Designing an antibody against a bacterial transcriptional regulator

A lysine projects from the middle of a largely helical patch on this Pseudomonadota transcriptional regulator, with a proline, a valine and a methionine close by. That patch was the site for an antibody Fv. Every structure and outcome here was computed, and none comes from an experiment.

Target: MTTRQKDYLQATKTALGANTWDELAEMAGVAPRALKTYRMPEGSGDYRTMPRPMQKVFEMLLAEKKKEG

Starting Fv: VH: EVQLQQSGAELVKPGASVKLSCKASGYTSKAYYIYWVKQRPGQGPEWIGEIFVVDGTTKFNEKFKSKATLTVDKSSSTAYIQLSSLTSEDSAVYYCSSPVFPGSAFKEVFYWGQGTTLTVSS VL: DVVMTQTPKFLLVSAGDRVTITCKASQSVDRYVAWYQQKPGQSPKLLIYYASNRFTGVPDRFTGSGYGTDFTFTISAVQAEDLAVYFCQQYFSIVPTFGGGTKLEIK

The predicted pose of the binder on its target:
């Protein structure tokens, strides 16, 4: 039922038009290394739960993109 | 600078409902969140929930989900909290608060309204 | 919900003393901790965000540190105007939570 963090980030990258993960990181003002930890498989020792502030930044960016309609 | 101006103090009877307002200004983007926070005397604040102004999407602390309804009027940049079935436990100061993200997500900073005192008394 | 256990609940100190307040989170919150000052009858005022960053206009005597679960807030030389209640807040999780507060009084 709950969307996996990596699937959410892939969908967000596509919706924001980022061609690379580094581009998405730049759009969100986040270090590329941090973004990589959020994309790891949930069983990985390198996986990190995405903090709520990061989620809010993506939600704000997605909302700005939709206004271009 | 972000500014949050809240409505005036309320004195209400048990069982009634009340609607408190928070007028927001000073944002550089139209996509922002408004938080609501409850604080009883001598206690730490409790986060009630948030509303995303763009589309009205809400998230709640489960404790308050049946007590509070959050809405926003985009044309007036005003957020509202409605508190229902009031009891003396609802007497508190209610704050609106708002995060701003200068530069990056981990640099989230918070602005606060001046607070609205709600007194529930028979 | 992440529980923020704040200690001490009360401090009585002399002007010029060093004050240390701690918050312990029930699970890791990375650096997503803020510290607030709340004077009587006023709304909370942000002092520190992201564990260690001073908000604009906050004097240098206020510092924060920590990562994960253990966080510290320090006033290096307390002034009379620092009389207030101080709170930590985690904002890592969907539901942000606050410490119970520390009331600071000056002799």
């Amino acid at each position: 039922m709950t969307t996996r963090q990596k699937d959410y980030l892939q969908a967000t990258k596509t919706a924001l038009g980022a061609n690379t993960w580094d581009e998405l990181a730049e759009m969100a003002g986040v270090a590329p290394r941090a973004l990589k930890t959020y994309r790891m498989p949930e069983g990985s020792g390198d996986y990190r739960t995405m903090p709520r502030p990061m989620q809010k930044v993506f939600e704000m960016l997605l909302a700005e993109k939709k206004k271009e309609g | 600078e972000v500014q949050l101006q809240q409505s005036g103090a309320e004195l209400v009877k048990p069982g009634a409902s009340v609607k408190l307002s928070c007028k927001a200004s000073g944002y550089t983007s139209k996509a922002y969140y408004i938080y609501w926070v409850k604080q009883r005397p001598g206690q730490g604040p409790e986060w009630i929930g948030e509303i995303f102004v763009v589309d009205g999407t809400t998230k709640f602390n489960e404790k308050f989900k049946s007590k509070a309804t959050l809405t926003v009027d985009k044309s007036s940049s005003t957020a509202y909290i409605q508190l229902s079935s009031l009891t003396s436990e609802d007497s508190a100061v209610y704050y609106c608060s708002s995060p701003v993200f200068p530069g990056s997500a981990f640099k989230e900073v918070f602005y606060w309204g001046q607070g609205t005192t709600l007194t529930v008394s028979s | 919900d992440v529980v923020m256990t704040q200690t001490p609940k009360f401090l009585l100190v002399s002007a010029g003393d060093r004050v240390t307040i701690t918050c312990k989170a029930s699970q890791s919150v990375d650096r997503y901790v803020a510290w607030y000052q709340q004077k009587p009858g006023q709304s909370p005022k942000l002092l520190i965000y992201y564990a260690s960053n001073r908000f604009t206009g906050v004097p240098d005597r206020f510092t924060g540190s920590g990562y994960g679960t253990d966080f510290t807030f320090t006033i290096s030389a307390v002034q009379a105007e620092d009389l207030a209640v101080y709170f930590c807040q985690q904002y890592f999780s969907i539901v942000p939570t606050f410490g119970g507060g520390t009331k600071l009084e000056i002799k």

Numbering runs sequentially along each chain rather than following an antibody scheme. Binder residues always carry VH or VL, and unprefixed residues are the target's.

In the starting model, the central lysine, K56, formed a salt bridge with VH E108 and a hydrogen bond with VH Y35. VH F101 lay across P53, K56, V57 and M60, while light-chain aromatics covered the stretch from T49 to P53. A script chose the mutations, and each candidate was compared with the baseline, the best design up to that point.

1. VH F101Y and VH S104T, both in CDR-H3, left predicted binding unchanged. The tyrosine covered the same residues as the phenylalanine, suggesting room for a hydroxyl, and the threonine sat closer against G29. K56 traded its salt bridge with VH E108 for one with VH E50. The starting design remained the baseline.

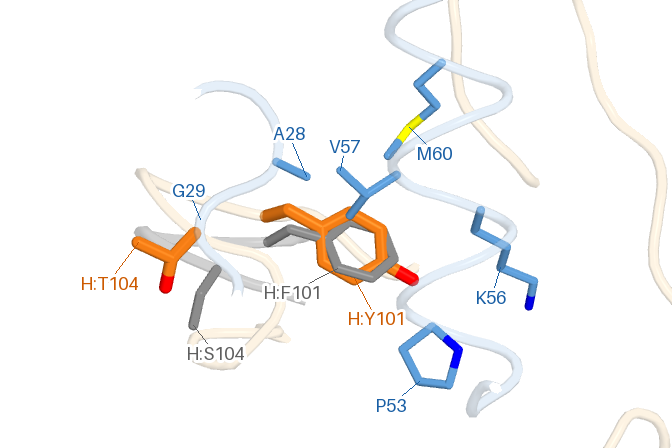
VH F101Y and VH S104T near G29, P53, K56, V57 and M60, with old side chains in gray, new ones in orange and target residues in blue. Each close-up shows one of several predicted models, with close polar atoms joined by dashes; the text counts only contacts that most of the models share.

2. VL I94N, in CDR-L3, was predicted to be neutral and was not kept. Both side chains only grazed R52, which may be why polarity mattered little. Elsewhere, the hydrogen bond from VH Y33 to E59 disappeared at no apparent cost.

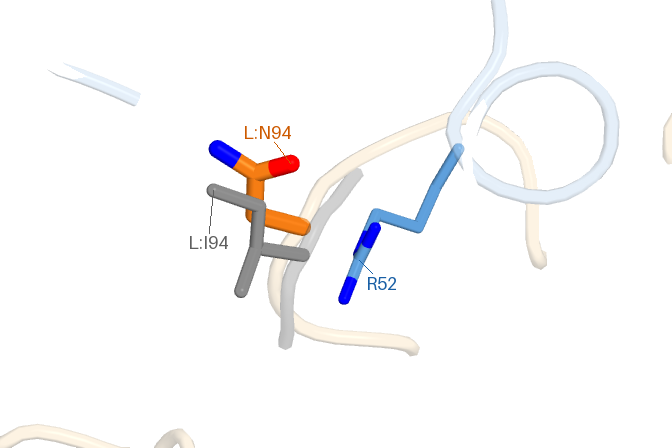
VL I94N beside R52.

3. With VH Y35H in CDR-H1, the prediction stayed level, and so did the baseline. The shorter histidine hardly reached K56 and lost the tyrosine's hydrogen bond, so that bond appeared dispensable.

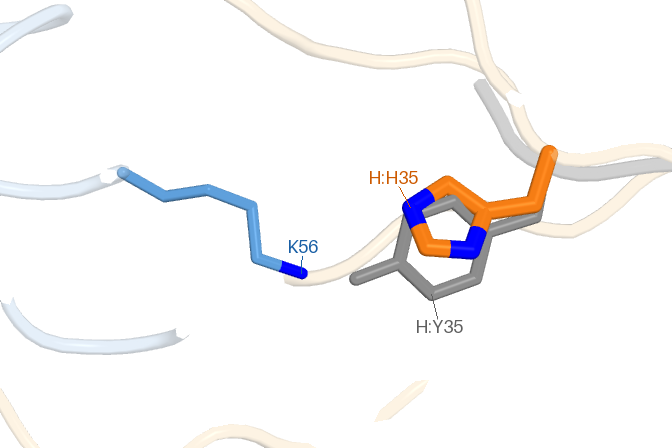
VH Y35H beside K56.

4. VL Y32L, in CDR-L1, was expected neither to help nor to hurt, and was set aside. The tyrosine had rested on both P51 and P53, whereas leucine reached only P51. Other residues already covered P53, perhaps cushioning the loss.

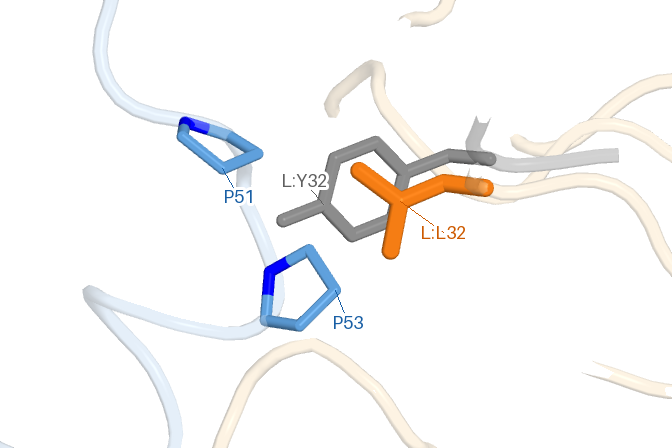
VL Y32L with P51 and P53.

5. VH V54A in CDR-H2 and VH G103A in CDR-H3 together left predicted binding about the same. Shortening the valine gave up most of its contact with A63, and the new methyl at VH 103 gained no real hold on G29. K56 again switched from VH E108 to VH E50. Neither mutation was retained.

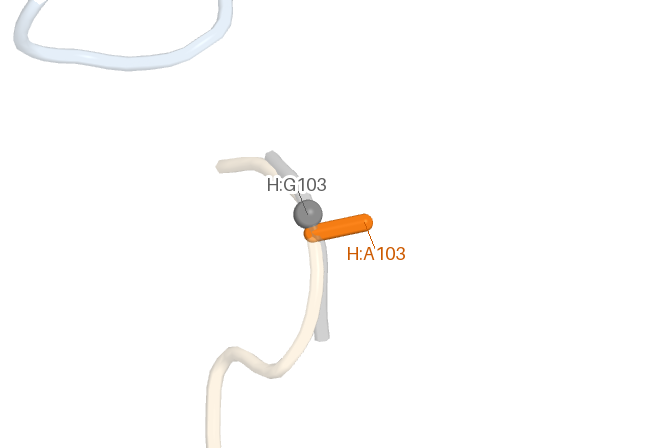
VH G103A, with no target residue near enough to draw.

6. VH E108R, in CDR-H3, was predicted to be strongly deleterious and was dropped. Arginine still lay against P53 but could not form the salt bridge to K56, which paired with VH E50 instead. That switch had been harmless before, so the likelier problem was a positive charge placed beside the lysine.

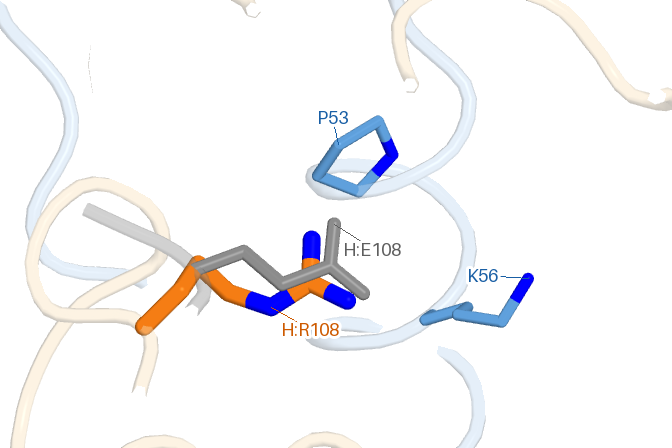
VH E108R with P53 and K56.

7. VH Y35R in CDR-H1, paired with VH F106R in CDR-H3, came out far behind in the prediction and was discarded. No reliable binding pose emerged. Previously, VH Y35 had hydrogen-bonded to K56 and VH F106 had brushed G29. Another positive charge near K56 is a plausible cause, but the two arginines were not tested separately.

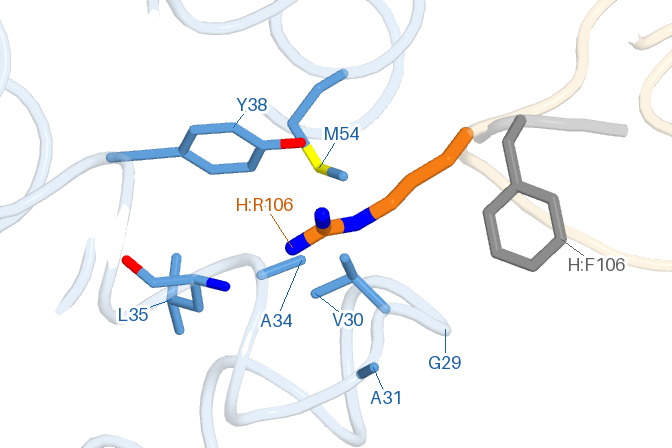
VH F106R laid onto the baseline pose, near G29, V30, A31, A34 and M54.

8. VL S93I, in CDR-L3, made no appreciable difference to predicted binding and was not adopted. Like serine, isoleucine only skimmed R52, so the extra hydrophobic bulk apparently found nothing to cover.

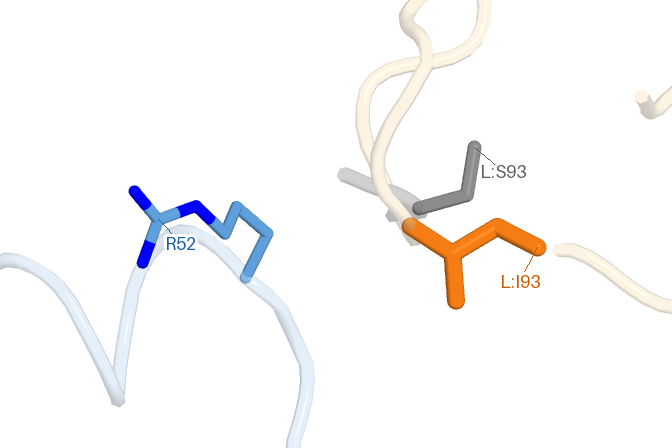
VL S93I beside R52.

9. With VH Y33M in CDR-H1 and VH F101W in CDR-H3, the modelled interface deteriorated sharply, and the baseline stood. The binder shifted on the target. Methionine kept the contact with K56 but lost M60 and the hydrogen bond to E59. Tryptophan moved off K56, V57 and M60 to lie on P51 and P53. Together, the mutations seem to have loosened the hold around M60, though neither can be blamed alone.

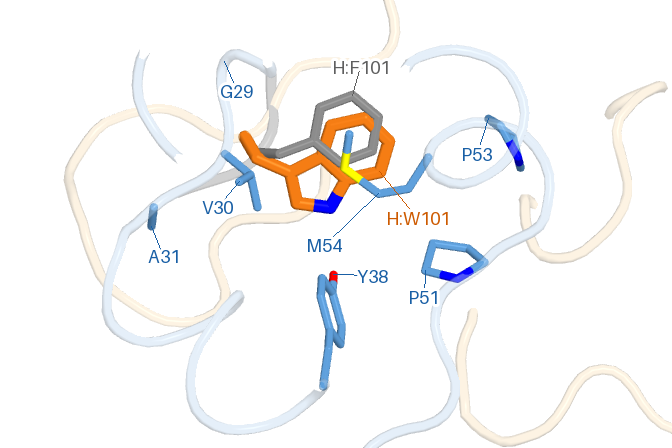
VH F101W near P51, P53 and M54, with the old binder laid onto the new pose.

10. VH D55S in CDR-H2 and VH E108A in CDR-H3 greatly reduced predicted binding and were rejected. The model could not place the complex with confidence. The aspartate had made no consistent contact, while the glutamate had touched P53 and paired with K56. Losing both acids beside a site rich in basic residues, or losing bulk against P53, might account for it.

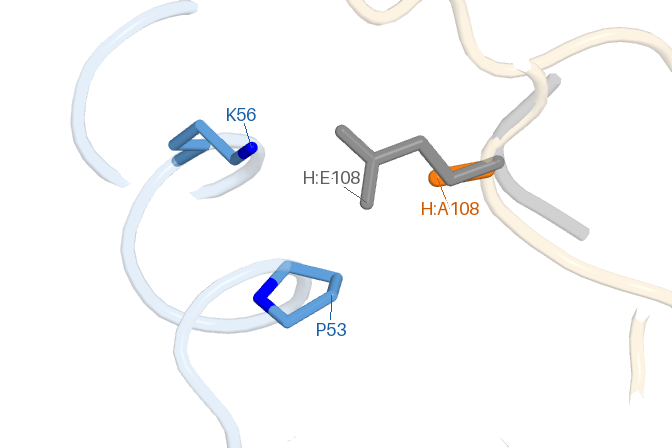
VH E108A laid onto the baseline pose, with P53 and K56.

11. VH A105P in CDR-H3 and VL I94T in CDR-L3 were predicted to be beneficial, and the pair became the new baseline. Proline kept alanine's contacts with M54 and V57 and added P53. Its ring suits this nonpolar surface and may also stiffen the loop. Threonine stayed at the fringe of R52, making proline the likelier contributor, although it was never tested alone. Meanwhile, VH F101 eased away from P53, K56 and V57, and VH E50 gained a salt bridge to K56.

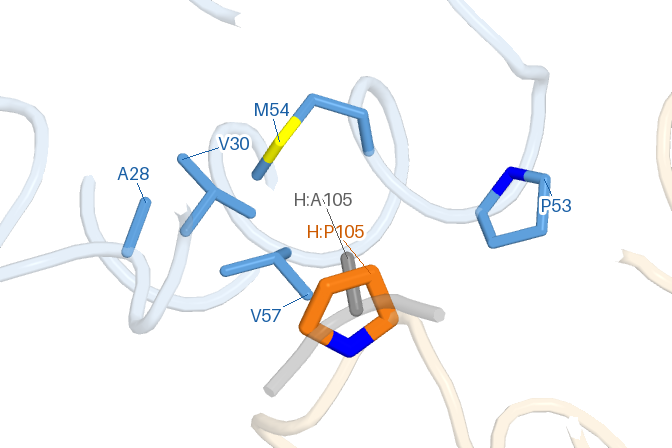
VH A105P among A28, V30, P53, M54 and V57.

12. VL S93T, in CDR-L3, came out level with the new baseline in the prediction and was not kept. Threonine, like serine and isoleucine before it, made little contact with R52. VH Y33 slipped off M60 and VL F92 off T49, without evident penalty.

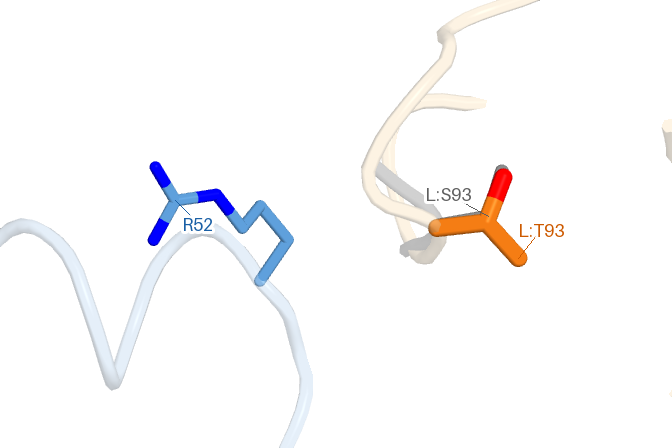
VL S93T beside R52.

13. VH F106Y, in CDR-H3, improved predicted binding and was carried forward into the baseline. Phenylalanine had only brushed G29 and V30, but tyrosine settled against V30 and hydrogen-bonded to the backbone of A31. Target loops can leave backbone groups free for such a partner, and the added hydroxyl probably anchored the ring. VH F101 also regained P53, K56 and V57.

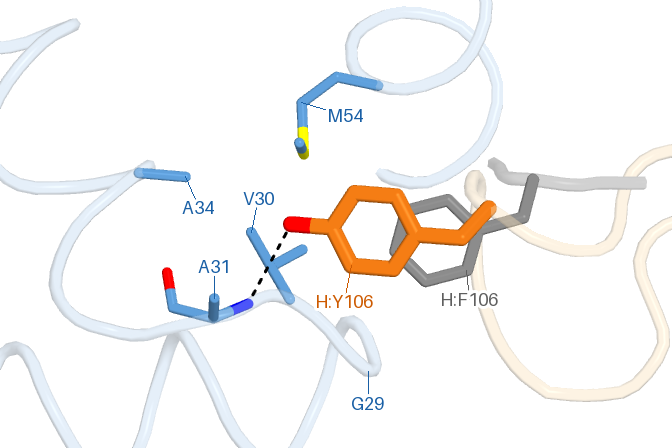
VH F106Y near G29, V30, A31, A34 and M54.

14. VL D30E, in CDR-L1, was expected to hurt and was dropped. Neither acid touched the target consistently. VH F52 lost its contact with E59, far from the mutation, but the contacts offer no clear explanation.

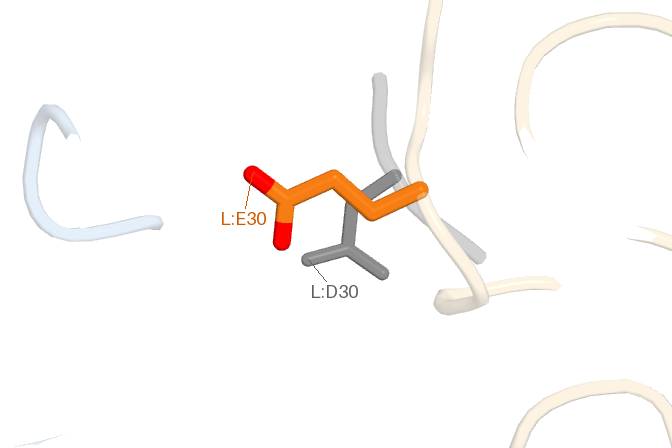
VL D30E, with no target residue near enough to draw.

15. VH E108M, in CDR-H3, was predicted to be neutral, leaving the baseline in place. Methionine still rested on P53, while K56 lost both the salt bridge and its hydrogen bond with VH Y35. In this background, then, the negative charge was not required. A long uncharged side chain seemed sufficient, which fits repulsion as the reason arginine fared poorly.

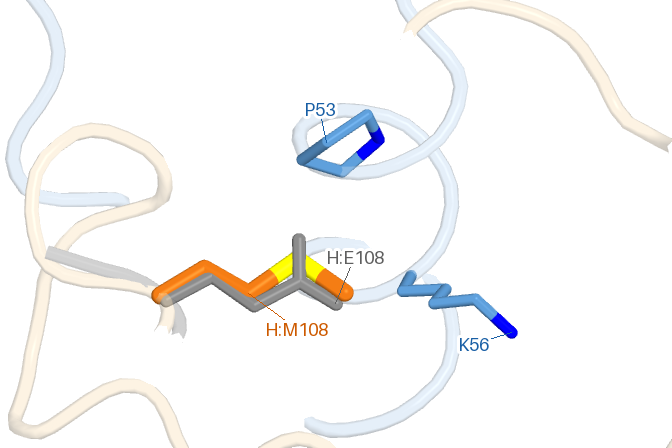
VH E108M with P53 and K56.

16. With VH K30T in CDR-H1 and VH V54A in CDR-H2, predicted binding fell steeply, and both were discarded. Threonine removed a positive charge near K67, which might have seemed helpful. However, the pose moved, neither new residue held a steady contact, and the packing on A63 from VH 54 was lost, as was the bond from VH Y33 to E59. VH V54A had been tolerated in candidate 5, so the cause may be VH K30T, the combination or the changed baseline.

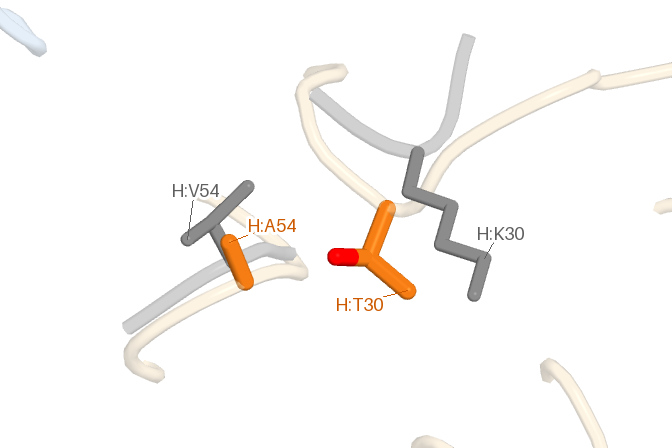
VH K30T and VH V54A, with the old binder laid onto the new pose and no target residue near enough to draw.

17. VH F101Q and VH Y106P, both in CDR-H3, came out behind in the prediction and were not retained. Glutamine gave up the phenylalanine's broad coverage and only grazed M60. Proline lost V30 and the hydrogen bond to A31, landing on V57 and L61 instead, while VH P105 moved toward A28 and G29. These new contacts apparently could not replace those of the two aromatic rings.

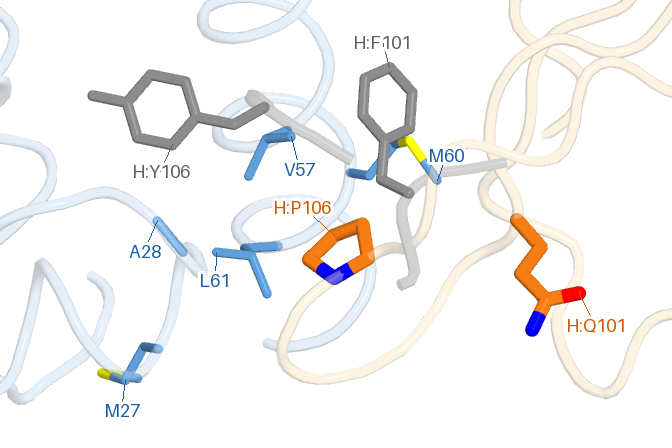
VH F101Q and VH Y106P near A28, V57, M60 and L61, with the old binder laid onto the new pose.

The best design overall was candidate 13, carrying VH A105P, VH F106Y and VL I94T. Its predicted binding was greatly improved over the start, and its interface was modelled with confidence.

Final Fv: VH: EVQLQQSGAELVKPGASVKLSCKASGYTSKAYYIYWVKQRPGQGPEWIGEIFVVDGTTKFNEKFKSKATLTVDKSSSTAYIQLSSLTSEDSAVYYCSSPVFPGSPYKEVFYWGQGTTLTVSS VL: DVVMTQTPKFLLVSAGDRVTITCKASQSVDRYVAWYQQKPGQSPKLLIYYASNRFTGVPDRFTGSGYGTDFTFTISAVQAEDLAVYFCQQYFSTVPTFGGGTKLEIK

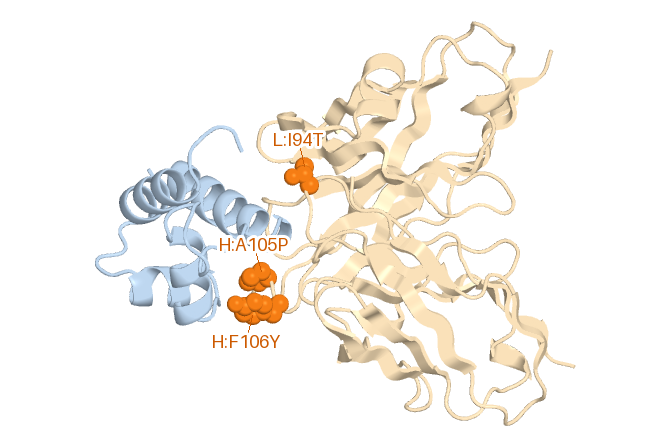
The final complex, with the target in pale blue, the binder in pale orange and side chains that differ from the start as orange spheres.

For this target, the predictions favor a CDR-H3 that covers the nonpolar surface and reaches the neighbouring loop. That means phenylalanine or tyrosine at VH 101 over P53, K56, V57 and M60, and tyrosine at VH 106 against V30 and the backbone of A31. Proline at VH 105 probably helps by fitting against V30, P53, M54 and V57. Around this core, the best model has VH Y33 and VH F52 on M60, VH E50 paired with R52, and VL Y91 and VL F92 along the stretch from T49 to P53. Beside K56, VH 108 can be glutamate or methionine, and VL 93 and VL 94 appear permissive.

The predictions argue against positive charge beside K56, and against lengthening VL D30 to glutamate. They also suggest caution with tryptophan or glutamine at VH 101, proline at VH 106, alanine at VH 108, and replacing VH K30, VH Y33 or VH D55, although each of these was tried only alongside another mutation.